A tyrosine on one of the target's helices stands out at this site, offering a broad ring to lean against and a hydroxyl for hydrogen bonding. The target is an ACT domain-containing protein from Thermoplasmata, possibly just one domain of it, and the binder is a 71-residue minibinder with three helices. Every structure and binding outcome here comes from computation, and nothing has been measured.

Target sequence: MVTISHIVNKMVDERIYLYEALSKGIASYGSVAKHLKPEIEKELKREVDHFAIVTALRRYAEKLVTKFNDIKFDTKYSEVNLKTHIIDINVLKTQDLFDKLKRFYDLINFEKGDILHVIYGRSHVAIVTNERYKEKILNLLQNQKIKKIEENLVALSFTVGKNRIEEPGVLFKLTRSLAWENINVIEIISVDLEVTFIVDKNDAVKGYNALEKLII

Starting binder: GILAKLFSLVDEVLSAIRRGSSDAEDALERVRKAVDKYAEETDNERLRKFLKWILYSLLAQARHAASRRRQ

Computed backbone of the complex, before any changes:
Amino acid sequence: MVTISHIVNKMVDERIYLYEALSKGIASYGSVAKHLKPEIEKELKREVDHFAIVTALRRYAEKLVTKFNDIKFDTKYSEVNLKTHIIDINVLKTQDLFDKLKRFYDLINFEKGDILHVIYGRSHVAIVTNERYKEKILNLLQNQKIKKIEENLVALSFTVGKNRIEEPGVLFKLTRSLAWENINVIEIISVDLEVTFIVDKNDAVKGYNALEKLII
Amino acid sequence: GILAKLFSLVDEVLSAIRRGSSDAEDALERVRKAVDKYAEETDNERLRKFLKWILYSLLAQARHAASRRRQ
């Protein structure tokens, strides 16, 4: 038998931001209950009393305090890496750009640990690489419309570990550590078990420390 | 209110990610615009940090989901 509490716990597990809104006093239990009510009623296929949803939220919020706060990472499987002198070039997305992408990869000395990340947005593409490639990349982009170039960036990479990146709350925990330090994240890159945050160099040490605190 | 609209946009993004839809990037852009607008309109620093957290969390989830498809 599926209960109101069961559905509420599942929905909040999938939407950990609702819990944080409640715990920080940003949203009331009443407002969150009102937001969830249509989906709860659809799942149960019956009308549900507003107050019953509020009660279920209050009960689960108490359990969730420890569950989310207890998310930690083991030094055996997790690490933080900082790479400096990163640039982000944002260009208009065109077919001609896609033809040029192969040539970008030929420029980069990956054996030295240099990086190239190509991030596809709706109308633009972000090219993230080491500053030493700036002029060569710009030469290849001569006929492209460049929206923005951001320099003096760093790449903060967090290795999550096998079978942990899919765990509820894990990605929320990583981004929380940076957001609550008021760090502006320019790009987010996820490859395999590693999440990389591109930030301004002036936030590098604060960001590194925030992520490192998650590892015990 | 502001939060109700934001939560509805977030639900759109999460739904698009679960479906594996290219619509996720369009929904994310709407969230980014809403976050930028609401952050500019409020003096509440706690709300600003929460908005930033929402945006980065959705971006991280979308990027991870996209990465799994390429593998």

That tyrosine is the target's Y17. The binder's first and third helices meet around it, and the third runs on across a target helix bearing L171 and F172 toward strand residues I188 and S190. Mutations are always in the binder. Each design is made from, and compared with, the best one so far, called the template.

Q: What happens with R to K at position 46, in the third helix?

A: Predicted binding is unchanged, and the template stays. Like arginine, lysine hydrogen-bonds to the backbone of target K24 and lies against K24, I26 and W180. Both are long and positively charged, which probably lets one stand in for the other.

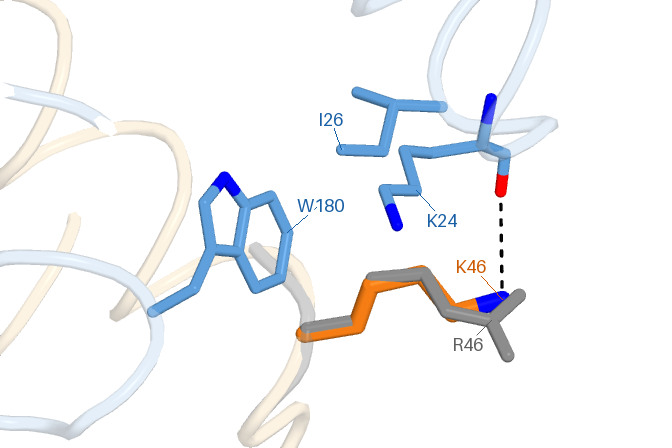
R to K at position 46 beside target K24, I26 and W180, with the old side chain in gray, the new one in orange and target residues in blue. Each close-up shows one of several predicted models, with close polar atoms joined by dashes; the text follows the consensus of the predictions, so the two can differ.

Q: How does Q to T at position 61, further along that helix, fare?

A: It leaves predicted binding unchanged and is not kept. Glutamine rests against target L171 and F172, whereas the shorter threonine only grazes L171. Binder R63 gains a hydrogen bond to the backbone of target I188, so the lost packing may be minor or may be offset.

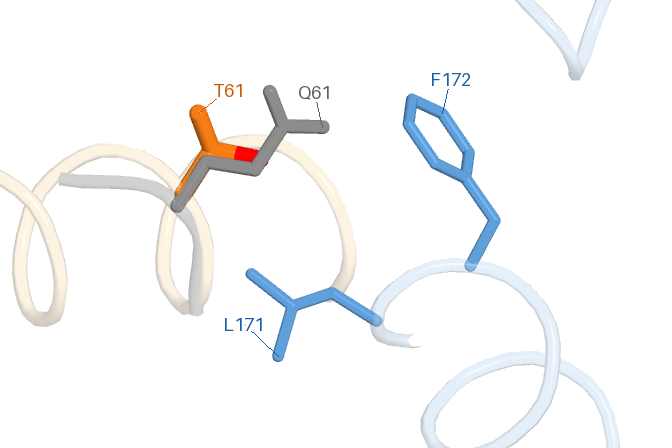
Q to T at position 61, with target L171 and F172.

Q: What about E to M at position 25, in the second helix?

A: Predicted binding holds level, so glutamate remains. It only brushes target Y120 and G121, and methionine finds no lasting partner. A greasy side chain presumably has little to offer where it cannot bury itself against the target.

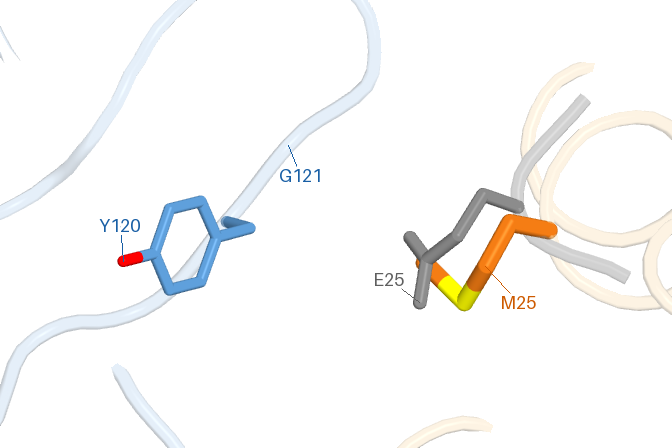
E to M at position 25, near target Y120 and G121.

Q: What follows from W to F at position 53, in the middle of the third helix?

A: Predicted binding is improved, and this design becomes the template. Tryptophan sits among target I16, Y17, E20, F172, T175, R176 and A179, hydrogen-bonding to T175 and the backbone of F172. Phenylalanine gives up those bonds but stays against Y17, E20, F172 and R176.

Meanwhile, binder F7 and L14 make new contacts with target Y17. The smaller ring may let the helices settle more comfortably, although the contacts alone do not establish why it is favored.

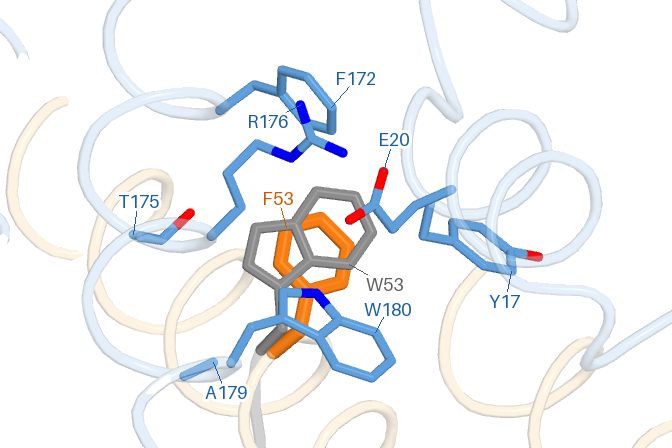
W to F at position 53, among target Y17, E20, F172, T175, R176, A179 and W180.

Q: What comes of combining V to A at position 10, R to D at position 46, F to W at position 50 and R to K at position 68?

A: Together they improve predicted binding, and all four enter the template. In the first helix, A10 touches target Y17 as valine does. D46 loses arginine's hold on target K24 and I26 but still meets W180, while K68 preserves the salt bridge to target E166.

W50 keeps phenylalanine's contacts with target E20, A21 and I26, trades W180 for Y17, and hydrogen-bonds to the Y17 backbone. That bond is a plausible benefit, but this design cannot apportion credit among its mutations.

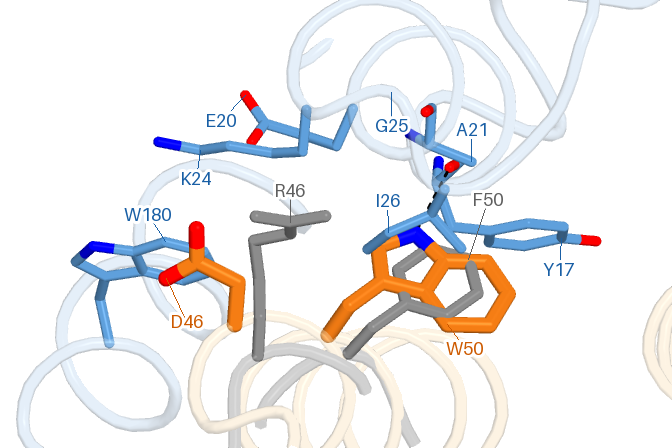
F to W at position 50 and R to D at position 46, with target Y17, E20, A21, K24, G25, I26 and W180.

Q: What does W to F at position 50 do on its own?

A: Predicted binding is reduced, so tryptophan stays. Phenylalanine reaches the same target residues, Y17, E20, A21 and I26, but has no ring NH to donate to the Y17 backbone. This reversal isolates a preference for tryptophan, probably owing to that bond and perhaps to its broader ring. The same swap thus has opposite predicted effects at positions 50 and 53, about a helical turn apart.

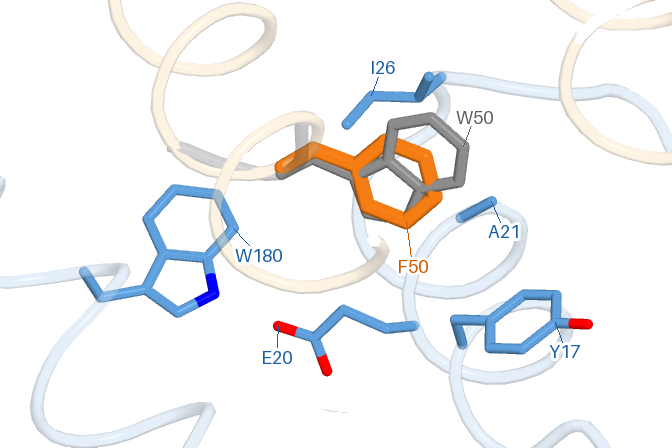
W to F at position 50, with target Y17, E20, A21, I26 and W180.

Q: Where does L to E at position 59, in the third helix, lead?

A: Predicted binding is sharply reduced, and the mutation is dropped. Leucine lies against target I188, while glutamate makes no stable contact with the target. Binder S57 and Q61 also lose touch with target F172, and S57 loses its hydrogen bond to T175. A charge is a poor partner for isoleucine, and it seems to unsettle this whole stretch of helix.

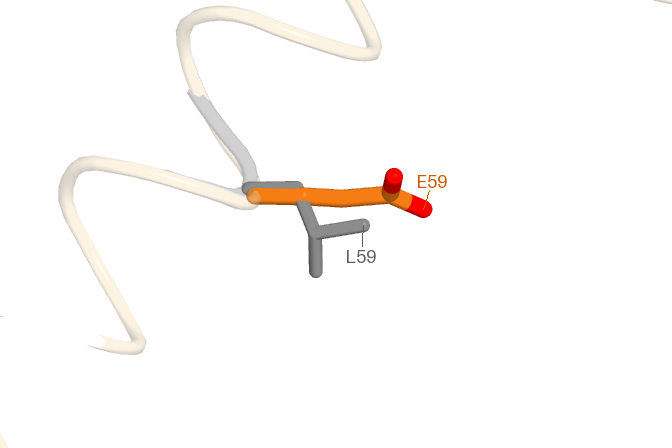
L to E at position 59, with the old binder laid onto the new pose and no target residue close enough to draw.

Q: How about F to Y at position 7, F to K at position 53, I to L at position 54 and R to Y at position 70?

A: This combination greatly reduces predicted binding and is set aside. Y7 retains the contacts with target L18 and H35, and L54 still meets target Y17. Position 70 goes from skimming target S190 to having no regular partner.

The largest change is at 53, where phenylalanine's packing against target I16, Y17, E20, F172, T175 and R176 gives way to lysine's faint contact with T175, R176 and A179. Vacating that pocket is the likeliest cause, though the mutation is not tested alone.

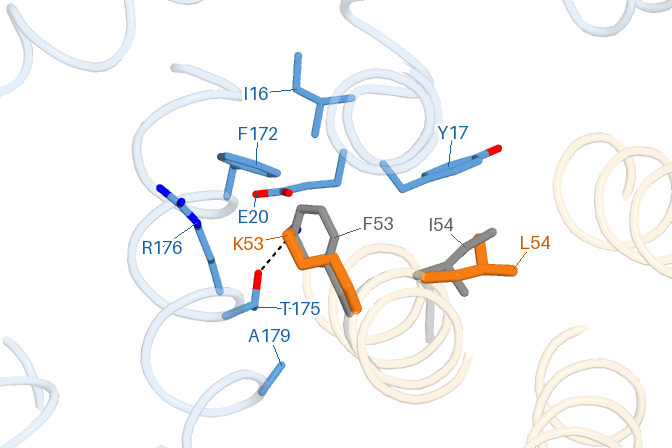
F to K at position 53 and I to L at position 54, with target I16, Y17, E20, F172, T175, R176 and A179.

Q: What is the effect of S to A at position 67, near the end of the third helix?

A: No real change in predicted binding results, and serine is retained. Its hydrogen bond to the backbone of target S190 disappears, leaving alanine in only light contact. A bond at the rim may be worth little because water can take its place.

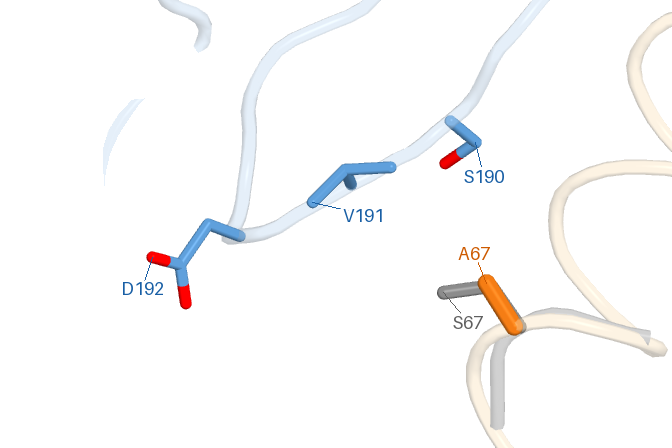
S to A at position 67, beside target S190, V191 and D192.

Q: What happens with F to W at position 53, I to V at position 54, S to Y at position 57 and Q to E at position 61?

A: Predicted binding is reduced, and the template stands. W53 recovers its hydrogen bonds to target T175 and the F172 backbone, while V54 hardly reaches target Y17. Y57 exchanges serine's bond to T175 for wider packing against target I16, L171 and F172. E61 meets L171 but loses glutamine's contact with F172 and its bond to the backbone of target E14.

Two enlarged side chains may crowd the same patch. The result agrees with the earlier preference for F53, but no single mutation can be blamed.

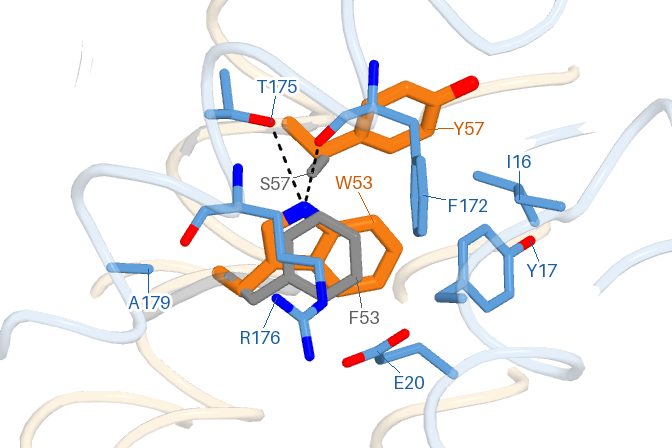
F to W at position 53 and S to Y at position 57, with target I16, Y17, E20, F172, T175, R176 and A179.

Q: And L to I at position 14, in the first helix?

A: The design leaves predicted binding where it is and is not adopted. Both isomers lean on target R15, whose flexible chain probably accommodates either branching pattern.

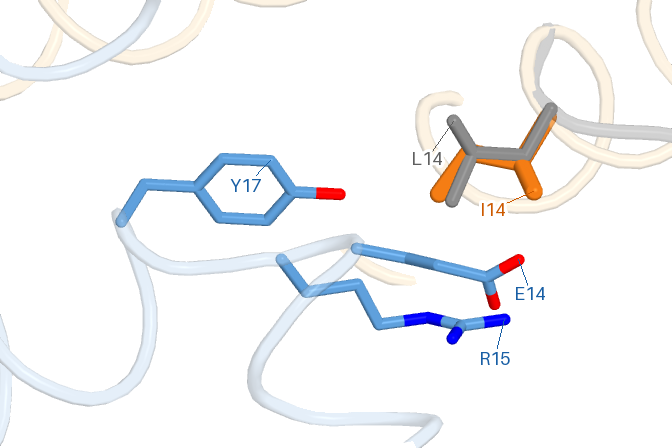
L to I at position 14, near target E14, R15 and Y17.

Q: What does D to E at position 46 bring?

A: Predicted binding is unchanged, so aspartate stays. Its contact with target W180 becomes a glancing approach to K24, I26 and W180, and binder W50 picks up contact with W180. As with the earlier lysine, the exact side chain here seems to matter little among residues of like charge.

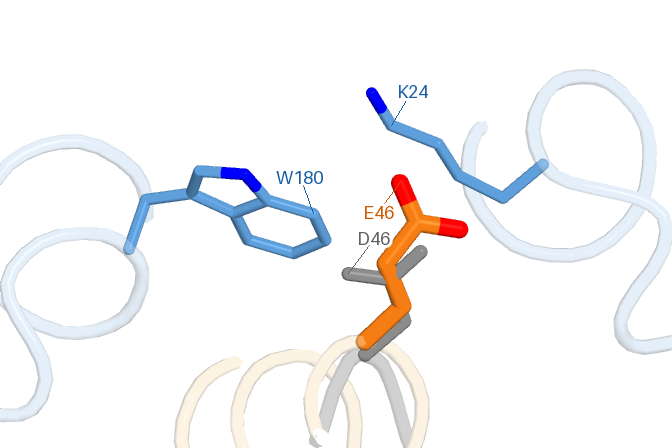
D to E at position 46, with target K24 and W180.

Q: How does the binder respond to L to F at position 3, I to V at position 54, R to L at position 63 and Q to M at position 71?

A: A large reduction in predicted binding follows, and none is kept. F3 holds target I26 but loses A27, V54 still touches target Y17, and position 71 has no settled contact either way.

R63 lies against target I119 and I188, forms a salt bridge with E187 and hydrogen-bonds to the I188 backbone. Leucine touches I188 and S190 but can make neither polar link. Binder S57 also loses its hold on target F172 and T175. Removing the arginine is a reasonable suspect, though it is not isolated.

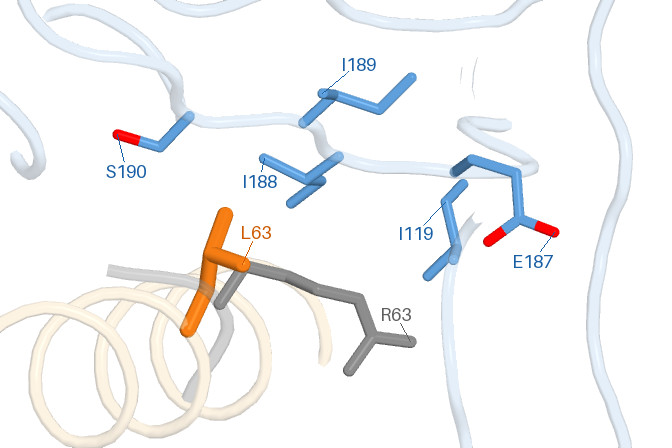
R to L at position 63, with target I119, E187, I188, I189 and S190.

Q: What about I to K at position 54?

A: Predicted binding is strongly reduced, and isoleucine stays. It rests against target Y17, whereas the lysine design cannot be placed on the target with confidence, so its contacts are unknown. A charge in this nonpolar spot may disturb the interface or the packing of the binder's own helices.

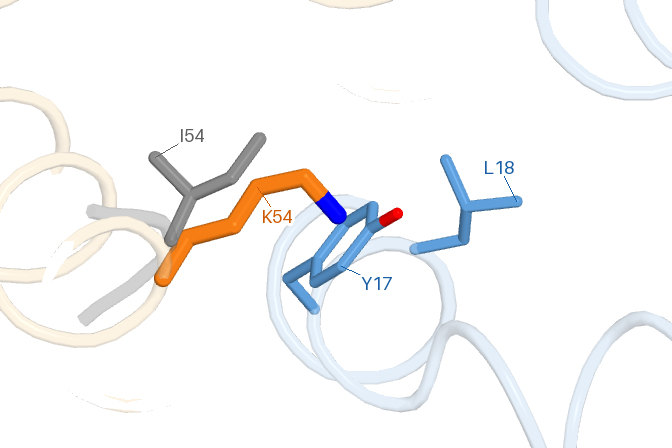
I to K at position 54, with the variant laid onto the earlier design's pose beside target Y17 and L18.

Q: What results from A to I at position 60, in the third helix?

A: Predicted binding is essentially unchanged, and alanine remains. Isoleucine keeps the contact with target I188 and adds L171 and F197, while binder Y56 loses target N184. There appears to be room for a larger nonpolar group, but the contacts do not explain why filling it brings no gain.

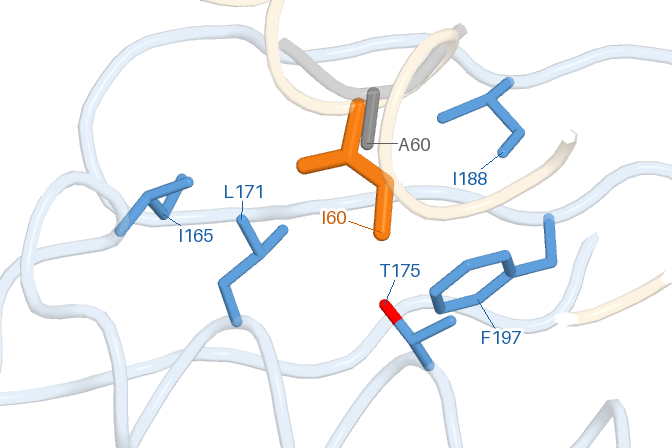
A to I at position 60, among target I165, L171, T175, I188 and F197.

Q: What does I to V at position 54 do by itself?

A: It leaves predicted binding unchanged, and the template is kept. Valine is one carbon smaller but still nonpolar, and still meets target Y17. It is therefore unlikely to be the sole cause of the reductions in the two combinations containing it.

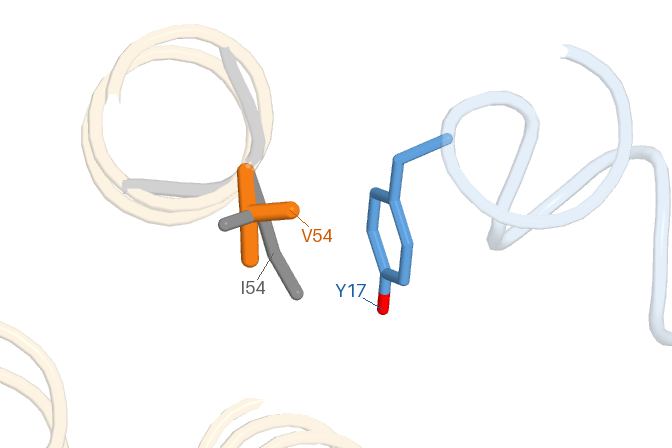
I to V at position 54, beside target Y17.

The best design overall carries V to A at position 10, R to D at position 46, F to W at position 50, W to F at position 53 and R to K at position 68. Its predicted binding is improved over the start, and its modelled interface is confident.

Final binder: GILAKLFSLADEVLSAIRRGSSDAEDALERVRKAVDKYAEETDNEDLRKWLKFILYSLLAQARHAASKRRQ

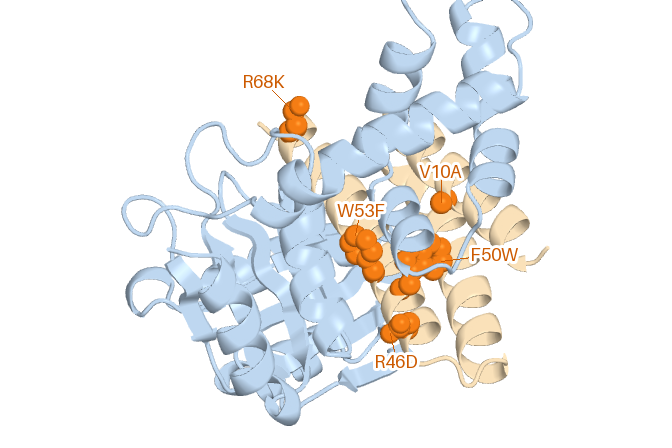
The whole final complex, with the target in pale blue, the binder in pale orange and side chains that differ from the start as orange spheres.

For this target, the predictions favor a binder whose third helix carries the interface with well-matched rings and nonpolar side chains. Position 50 prefers tryptophan, which can hydrogen-bond to the backbone of target Y17, and position 53 prefers phenylalanine between target Y17 and F172. Position 54 suits isoleucine or valine against Y17, and position 59 suits leucine against target I188. Arginine at 63, paired with target E187, and serine at 57 look worth keeping, though that evidence comes only from combined mutations.

Binder positions 14, 25, 46, 60, 61 and 67 tolerate the single substitutions tried, with no predicted gain. The predictions argue against lysine at 54, glutamate at 59 and probably lysine at 53, all of which put a charge where a nonpolar side chain meets the target.